Q: The target is a DUF1801 domain-containing protein from the Bacteroidota/Chlorobiota group.

Target sequence: MNYSKAVSDYINFAPSDQFEILETLRKLIHTNVKNVSEAIKWNMPVFSNPKNFCYLQSTKNHVTLGFYNPERINDSANLLEGTGKVMKHVKIKSKDEINTELFSKWLKIVSS

Starting nanobody, numbered sequentially along the chain: EVQLVESGGGLVQAGGSLRLSCVASGIDSDLEFMAWYRQPPGNERDWVATIYDAGTVYADSVKGRFTVSRDNAKNTLYLQMNSLEPEDTATYYCWDEFREIWGQGTLVTVSS

Here is the predicted structure of the unmutated complex.
Amino acid sequence: MNYSKAVSDYINFAPSDQFEILETLRKLIHTNVKNVSEAIKWNMPVFSNPKNFCYLQSTKNHVTLGFYNPERINDSANLLEGTGKVMKHVKIKSKDEINTELFSKWLKIVSS
Amino acid sequence: EVQLVESGGGLVQAGGSLRLSCVASGIDSDLEFMAWYRQPPGNERDWVATIYDAGTVYADSVKGRFTVSRDNAKNTLYLQMNSLEPEDTATYYCWDEFREIWGQGTLVTVSS
Repeated sequence: MNYSKAVSDYINFAPSDQFEILETLRKLIHTNVKNVSEAIKWNMPVFSNPKNFCYLQSTKNHVTLGFYNPERINDSANLLEGTGKVMKHVKIKSKDEINTELFSKWLKIVSS
Repeated sequence: EVQLVESGGGLVQAGGSLRLSCVASGIDSDLEFMAWYRQPPGNERDWVATIYDAGTVYADSVKGRFTVSRDNAKNTLYLQMNSLEPEDTATYYCWDEFREIWGQGTLVTVSS
């Protein structure tokens, strides 16, 4: 896994209740997408292959997992949020809310 | 606190042009993921255009007539509107995707 120090530092400085969420999502991204690069852009972790396909954001109350090109995702359960046309996201407040199977599918779609 | 302030709206005849500005204050990074929306009188907000790291995208109704640009030195997003039609009459809002912040809006009225 190609982990950058900058993203590791970001996760380590996040609120302690978000550390496990961020690390789980980071691992999920690298597991489901080949040749992932990560960097801090716009004060958040951004993941690319070679184009940007997702991001993580630590906020006061939740972690955001954001997706580029959400029109490619078939979100039948209407879980994606946001008013953005080119990016949508899910908000995650606990590790229980990480839908590993669904997010793995979405990550593969937006990175292909 | 981050604030977005639109300006440049006004009354213009059909076929005319206007340039809208959206100035951001209190930001700690570039305006990379920004959008323009508009709300026609008595209707919902409609997406107009988005600028993001991979480029710009436009609603079909404004393609070829509207152009989004930004000036990072001034923390300003622009919307150049050409060949205006009465249907373009609306309050125009800028939207910051990552910060989830709307501007206050600027009214554009296109007369026949």

A: All structures here are computed, and each verdict rests on a predicted interface score rather than a measured affinity.

Q: What does the first trial, D53T in the binder's CDR2, do?

A: It is far inferior to the starting design by the score. D53 lies against the target's W42 and Y68 and hydrogen bonds to its N52 and Y68. With threonine, which is uncharged and branches near the backbone, no reliable pose emerges. The starting design remains the reference, the best so far, on which each trial builds.

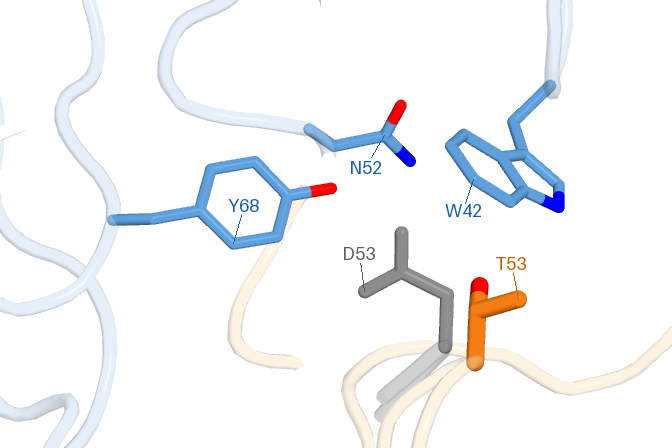
D53T laid onto the earlier pose near target W42, N52 and Y68, with the old side chain gray, the new one orange and target residues blue. Throughout, dashed lines are the polar contacts of just the one model drawn; the text follows the consensus of the predictions, so the two can differ.

Q: What about D53I with E97I in CDR3?

A: By the score, the pair is far inferior. Isoleucine cannot make D53's side-chain hydrogen bonds, and it also replaces the glutamate resting on target M87. The variant cannot be placed with confidence, and the swaps' effects cannot be separated.

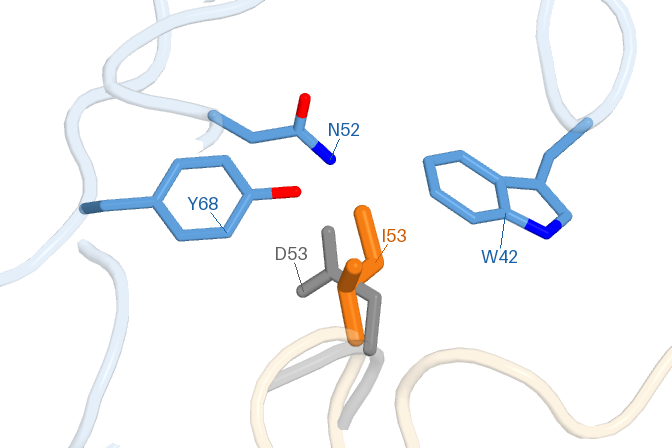
D53I laid onto the earlier pose, with target W42, N52 and Y68.

Q: Suppose D53W, V57Q, W95S and F98M come together?

A: That variant is inferior by the score. Besides D53, it replaces V57 at the edge of target V86, the W95 that hydrogen bonds to target T83, and the F98 ring nestled among target W42, M44, Y55 and M87. Its pose is too uncertain to show which change matters.

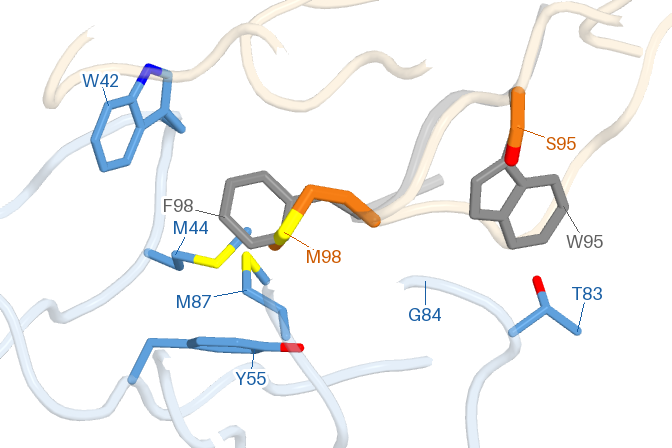
F98M and W95S, with target W42, M44, Y55, T83, G84 and M87.

Q: How do T50H and E97L fare?

A: They come out inferior by the score. In the reference, T50 in CDR2 meets target V86 and E97 meets target M87. Leucine might seem a natural partner for methionine, but this pair yields no dependable pose.

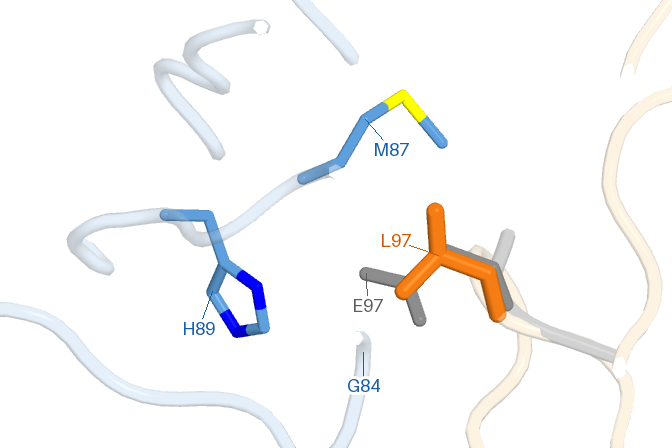
E97L laid onto the earlier pose, with target G84, M87 and H89.

Q: And L31Q in CDR1?

A: It is about level by the score. Neither side chain keeps a consistent contact with the target, which probably explains the indifference. The swap is not kept.

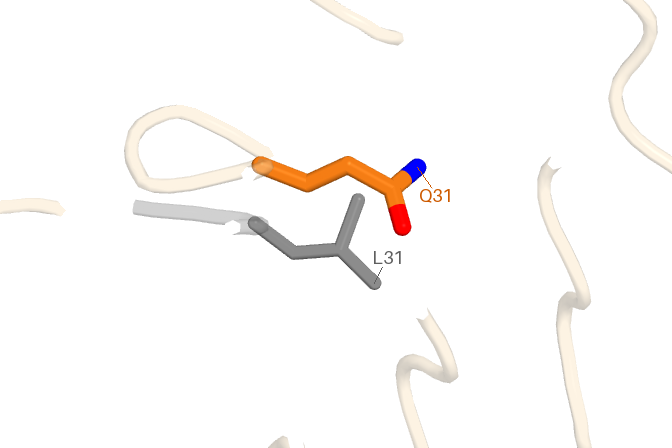
L31Q, with no target residue near enough to draw.

Q: What comes of E32Y, D53W, V57F and E97R?

A: The score rates them far inferior. Three acidic residues, which touched target W42, Y68 and M87 between them, give way to bulky ones, and binder position 57 grows beside target V86. Crowding or the altered charge could be responsible, but there is no trustworthy pose to settle it.

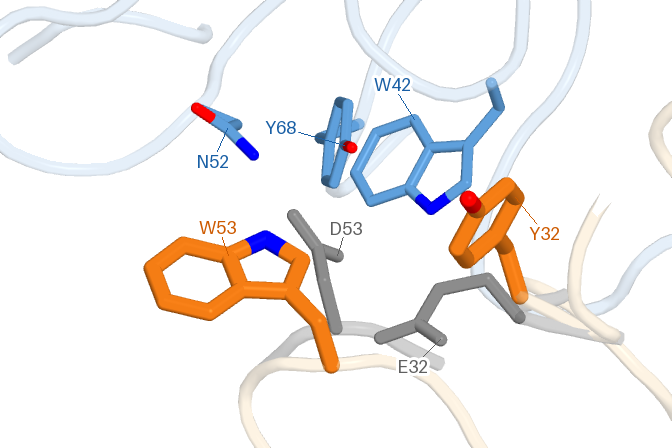
D53W and E32Y laid onto the earlier pose, with target W42, N52 and Y68.

Q: What if CDR1 takes F33V?

A: The score is essentially unchanged. Valine keeps F33's contacts with target Y68 and M87 and trades target W42 for V86. The binder's D53 loses its hydrogen bonds, while its E32 gains one to target Y68 and its E97 one to the target's M87 backbone. Gains seem to offset losses, and F33 stays.

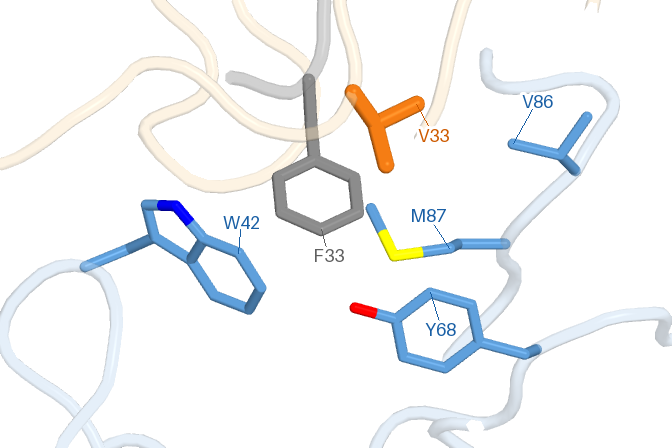
F33V, with target W42, Y68, V86 and M87.

Q: Next are D30G, L31Q, E32M and Y52D. What happens?

A: This set is superior by the score and becomes the reference. Binder Y52 lay against target V86, whereas D52 meets target W42. In CDR1, G30, Q31 and M32 only graze that tryptophan, with Q31 also brushing target N43.

The binder's D53 leaves target Y68 and forms a salt bridge with target K41, and its Y37 moves a hydrogen bond from the target's T83 backbone to that of K85. The rearranged interface may explain the gain, but no single swap can be credited.

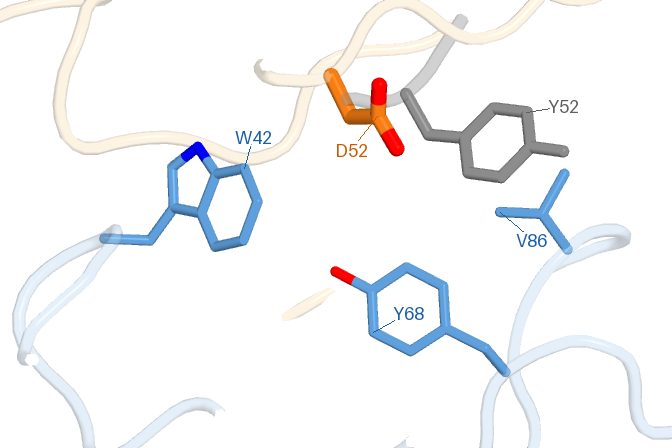
Y52D, with target W42, Y68 and V86.

Q: What do Q31L and E97D do from there?

A: They are far inferior by the score, with no convincing pose. Q31 only skimmed target W42 and N43, while E97 rested on target M87. Aspartate keeps the charge but shortens the reach, which may matter, though the leucine could share the blame.

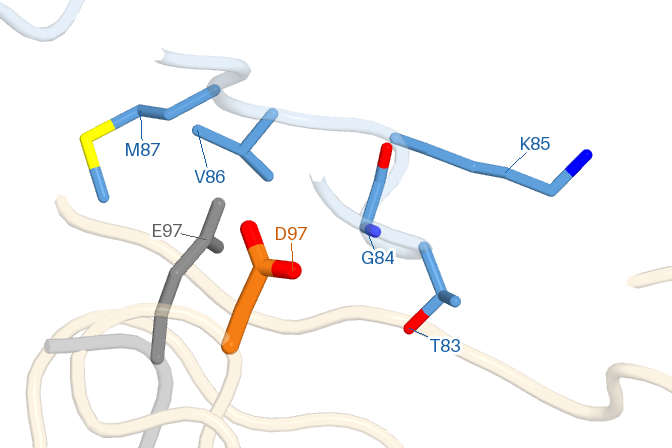
E97D, with target T83, G84, K85, V86 and M87.

Q: How about A54Q in CDR2?

A: It proves superior by the score and is carried forward. Alanine had no lasting contact. Glutamine reaches a target loop, lying along K51 and N52 and hydrogen bonding to the backbone of P50 and N52. Its length and its amide, which can both donate and accept hydrogen bonds, appear to suit that exposed backbone.

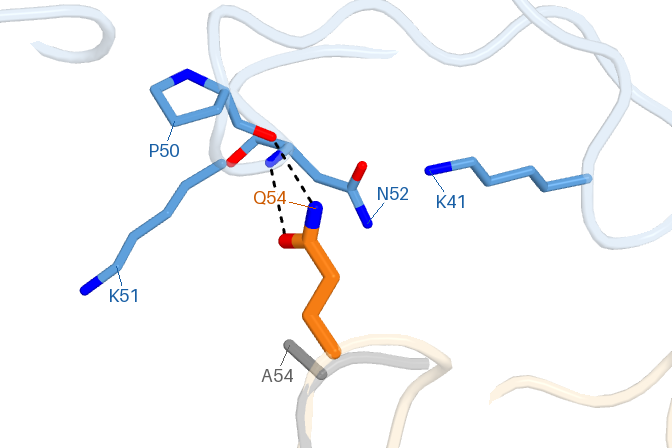
A54Q, with target K41, P50, K51 and N52.

Q: And I27L, M32W, D53W and E97S together?

A: By the score, this combination is far inferior, and its placement is uncertain. Binder I27 and M32 had little or no contact, but tryptophan at 53 cannot keep the salt bridge to target K41, and serine at 97 has less reach toward target M87. Either loss is a plausible cause.

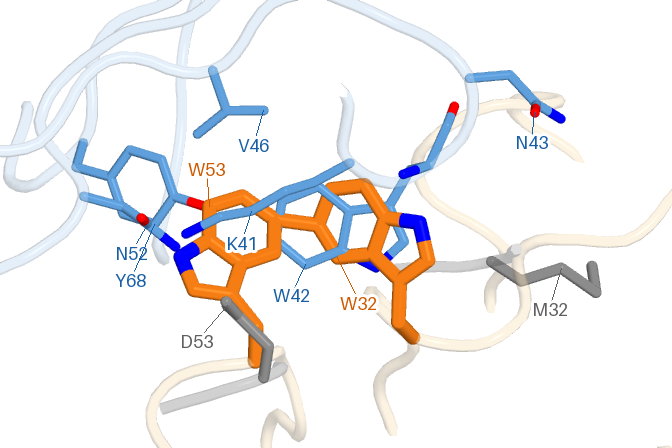
D53W and M32W laid onto the earlier pose, with target K41, W42, N43, V46, N52 and Y68.

Q: What is the effect of E100L in CDR3?

A: The variant is far inferior by the score. E100 only brushed target H89, and leucine finds no stable partner. Binder W95 also loses its contact with target T83, while binder Q31 settles against target W42. These small shifts hardly explain so large a drop, though the lost charge may contribute.

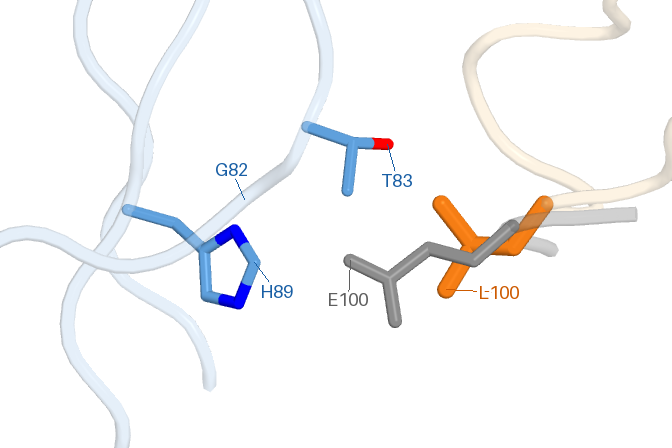
E100L, with target G82, T83 and H89.

Q: What about F98Y, in the same loop?

A: It is inferior by the score. Phenylalanine touches target W42, M44, Y55 and M87, while tyrosine keeps only W42 and M44. The added hydroxyl probably fits poorly in this patch of aromatic rings and methionines, displacing the ring.

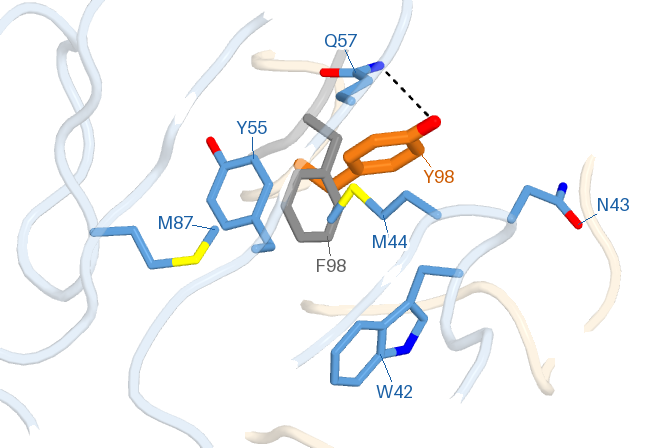
F98Y, with target W42, N43, M44, Y55, Q57 and M87.

Q: Where do Q31E, F33Y, T50I and V57A land?

A: They are inferior to the reference by the score. Binder Q31 now hydrogen bonds to target N43, and glutamate keeps the contact without the bond. I50 still meets target V86, but Y33 and A57 lose touch with it. A new hydrogen bond from the binder's M32 backbone to target W42 apparently does not compensate.

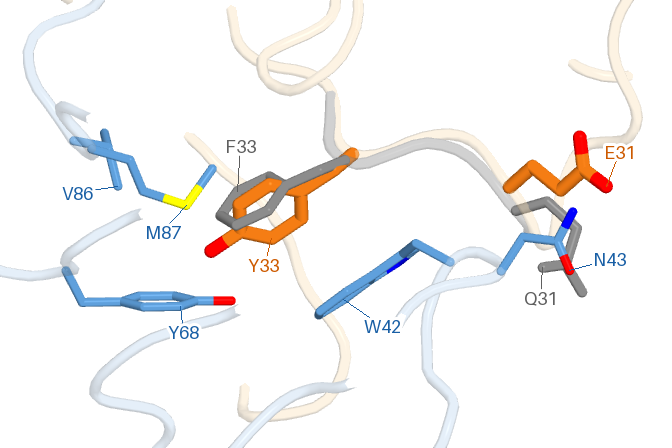
F33Y and Q31E, with target W42, N43, Y68, V86 and M87.

Q: What follows from T50Y and W95H?

A: The pair is superior by the score and forms the new reference. Y50 keeps the contact with target V86, offering it a broad ring. In CDR3, the smaller H95 hydrogen bonds to target T83, which W95 was by now only resting against.

In the binder's framework, Y37 gains contact with target G84 and a hydrogen bond to the target's V86 backbone, and E44 forms a salt bridge with target K85. A better fit to this loop seems to outweigh the contacts that binder W47, D53 and Q54 lose with target K85, W42 and N52, respectively.

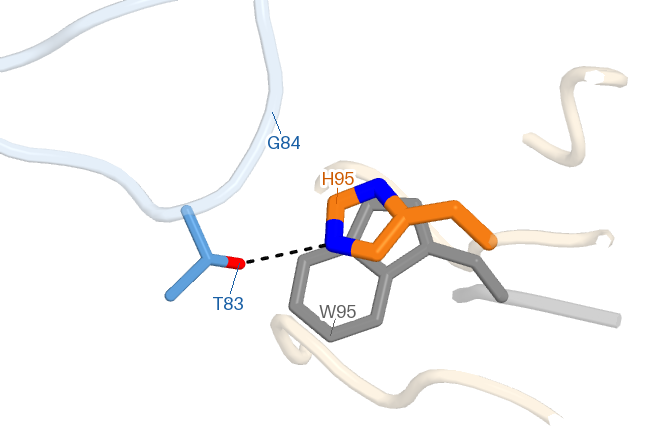
W95H, with target T83 and G84.

Q: And Y50R with D52E?

A: The result is inferior by the score. Arginine still meets target V86, but the longer acid at binder position 52 only grazes target W42. Binder Q54 loses its contact with target K51 and its bond to the target's N52 backbone, and binder H95 loses its bond to target T83. A salt bridge gained between binder D46 and target K85 does not appear to make up for them.

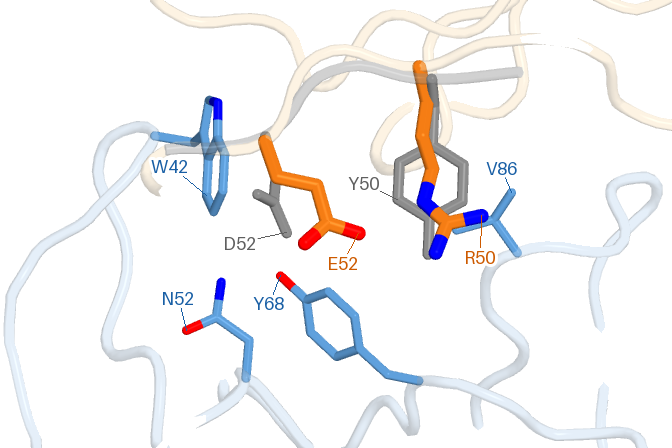
D52E and Y50R, with target W42, N52, Y68 and V86.

Q: What does Q31L do on its own?

A: It is inferior by the score, although the reverse swap made little difference in the starting design. The light contacts with target W42 and N43 vanish. Binder D52 also comes off target W42, binder E97 loses a bond to the target's V86 backbone, and target K85 switches from binder E44 to D46. Glutamine's value seems indirect and dependent on its neighbors.

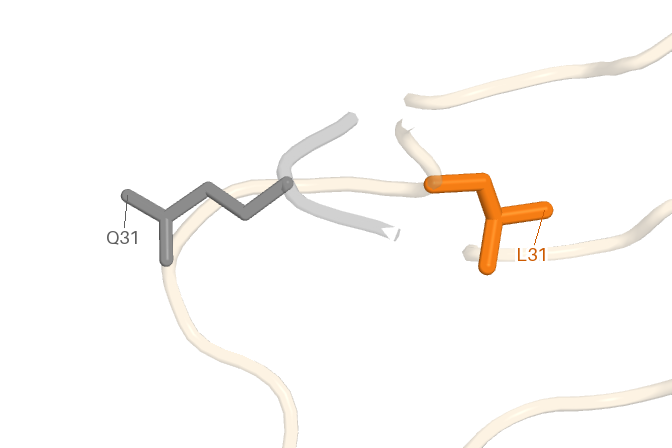
Q31L, with the old binder laid onto the new pose and no target residue near enough to draw.

Q: How do D28T, Y50T, Q54E and H95W compare?

A: By the score, they are far inferior. Binder position 28 stays clear of the target. Restoring T50 and W95 removes position 95's hydrogen bond to target T83, along with the gains made by binder Y37 and E44. E54 still bonds to the target's N52 backbone but not to that of P50, plausibly because a carboxylate cannot donate a hydrogen bond to a carbonyl.

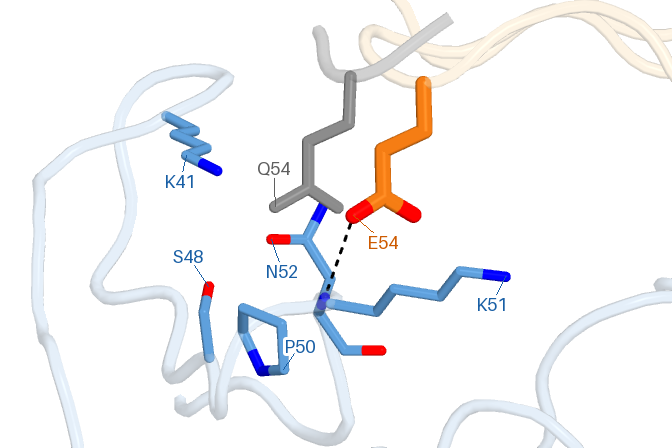
Q54E, with target K41, S48, P50, K51 and N52.

Q: And M32E with Q54A?

A: These are also far inferior by the score. Binder position 32 only skims target W42 either way, but alanine gives up Q54's hold on the target's P50 to N52 loop. Binder E97 also loses its bonds to the backbone of target V86 and M87. This fits the earlier gain from A54Q, though M32E may contribute.

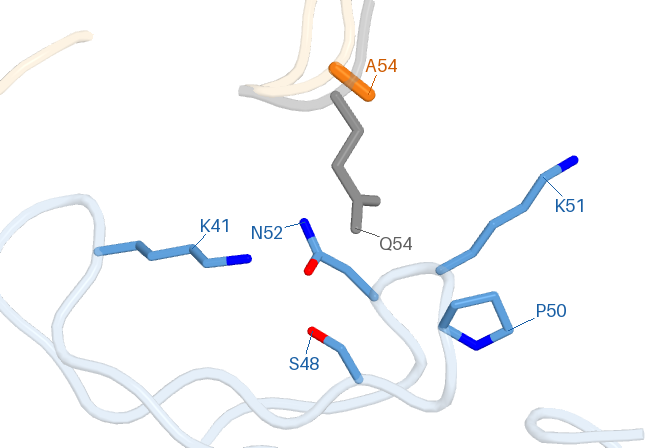
Q54A, with target K41, S48, P50, K51 and N52.

Q: Which design is best overall?

A: The one carrying D30G, L31Q, E32M, T50Y, Y52D, A54Q and W95H. It is far superior to the start by the score, and its interface is predicted with confidence.

Its sequence: EVQLVESGGGLVQAGGSLRLSCVASGIDSGQMFMAWYRQPPGNERDWVAYIDDQGTVYADSVKGRFTVSRDNAKNTLYLQMNSLEPEDTATYYCHDEFREIWGQGTLVTVSS

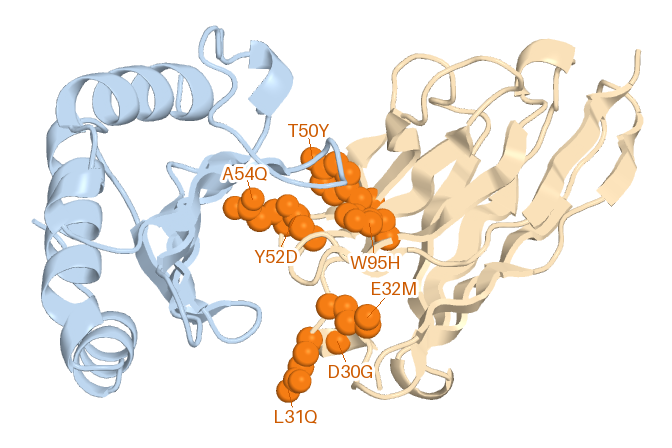
The whole final complex, with the target pale blue, the binder pale orange and side chains that differ from the start as orange spheres.

Q: What does this target want from a binder?

A: The predictions favor covering the patch formed by target W42, M44, Y55, Y68 and M87 with nonpolar side chains. That means phenylalanine at binder position 98, and phenylalanine or valine at 33.

Beside that patch, they favor short acids at binder positions 52 and 53, the latter pairing with target K41, and glutamine at 54 for the backbone of target P50 and N52.

Along the target's T83 to M87 stretch, they favor hydrogen bonds from binder Y37, H95, E97, E100 and W102, binder E44 pairing with target K85, and binder Y50 against target V86. The evidence for Y50 and H95 applies to them as a pair.

The swaps to avoid are threonine at binder position 53, tyrosine at 98, leucine at 100 and, in the improved design, leucine at 31. Every variant that replaces binder E97 also fares poorly, though that swap never comes alone.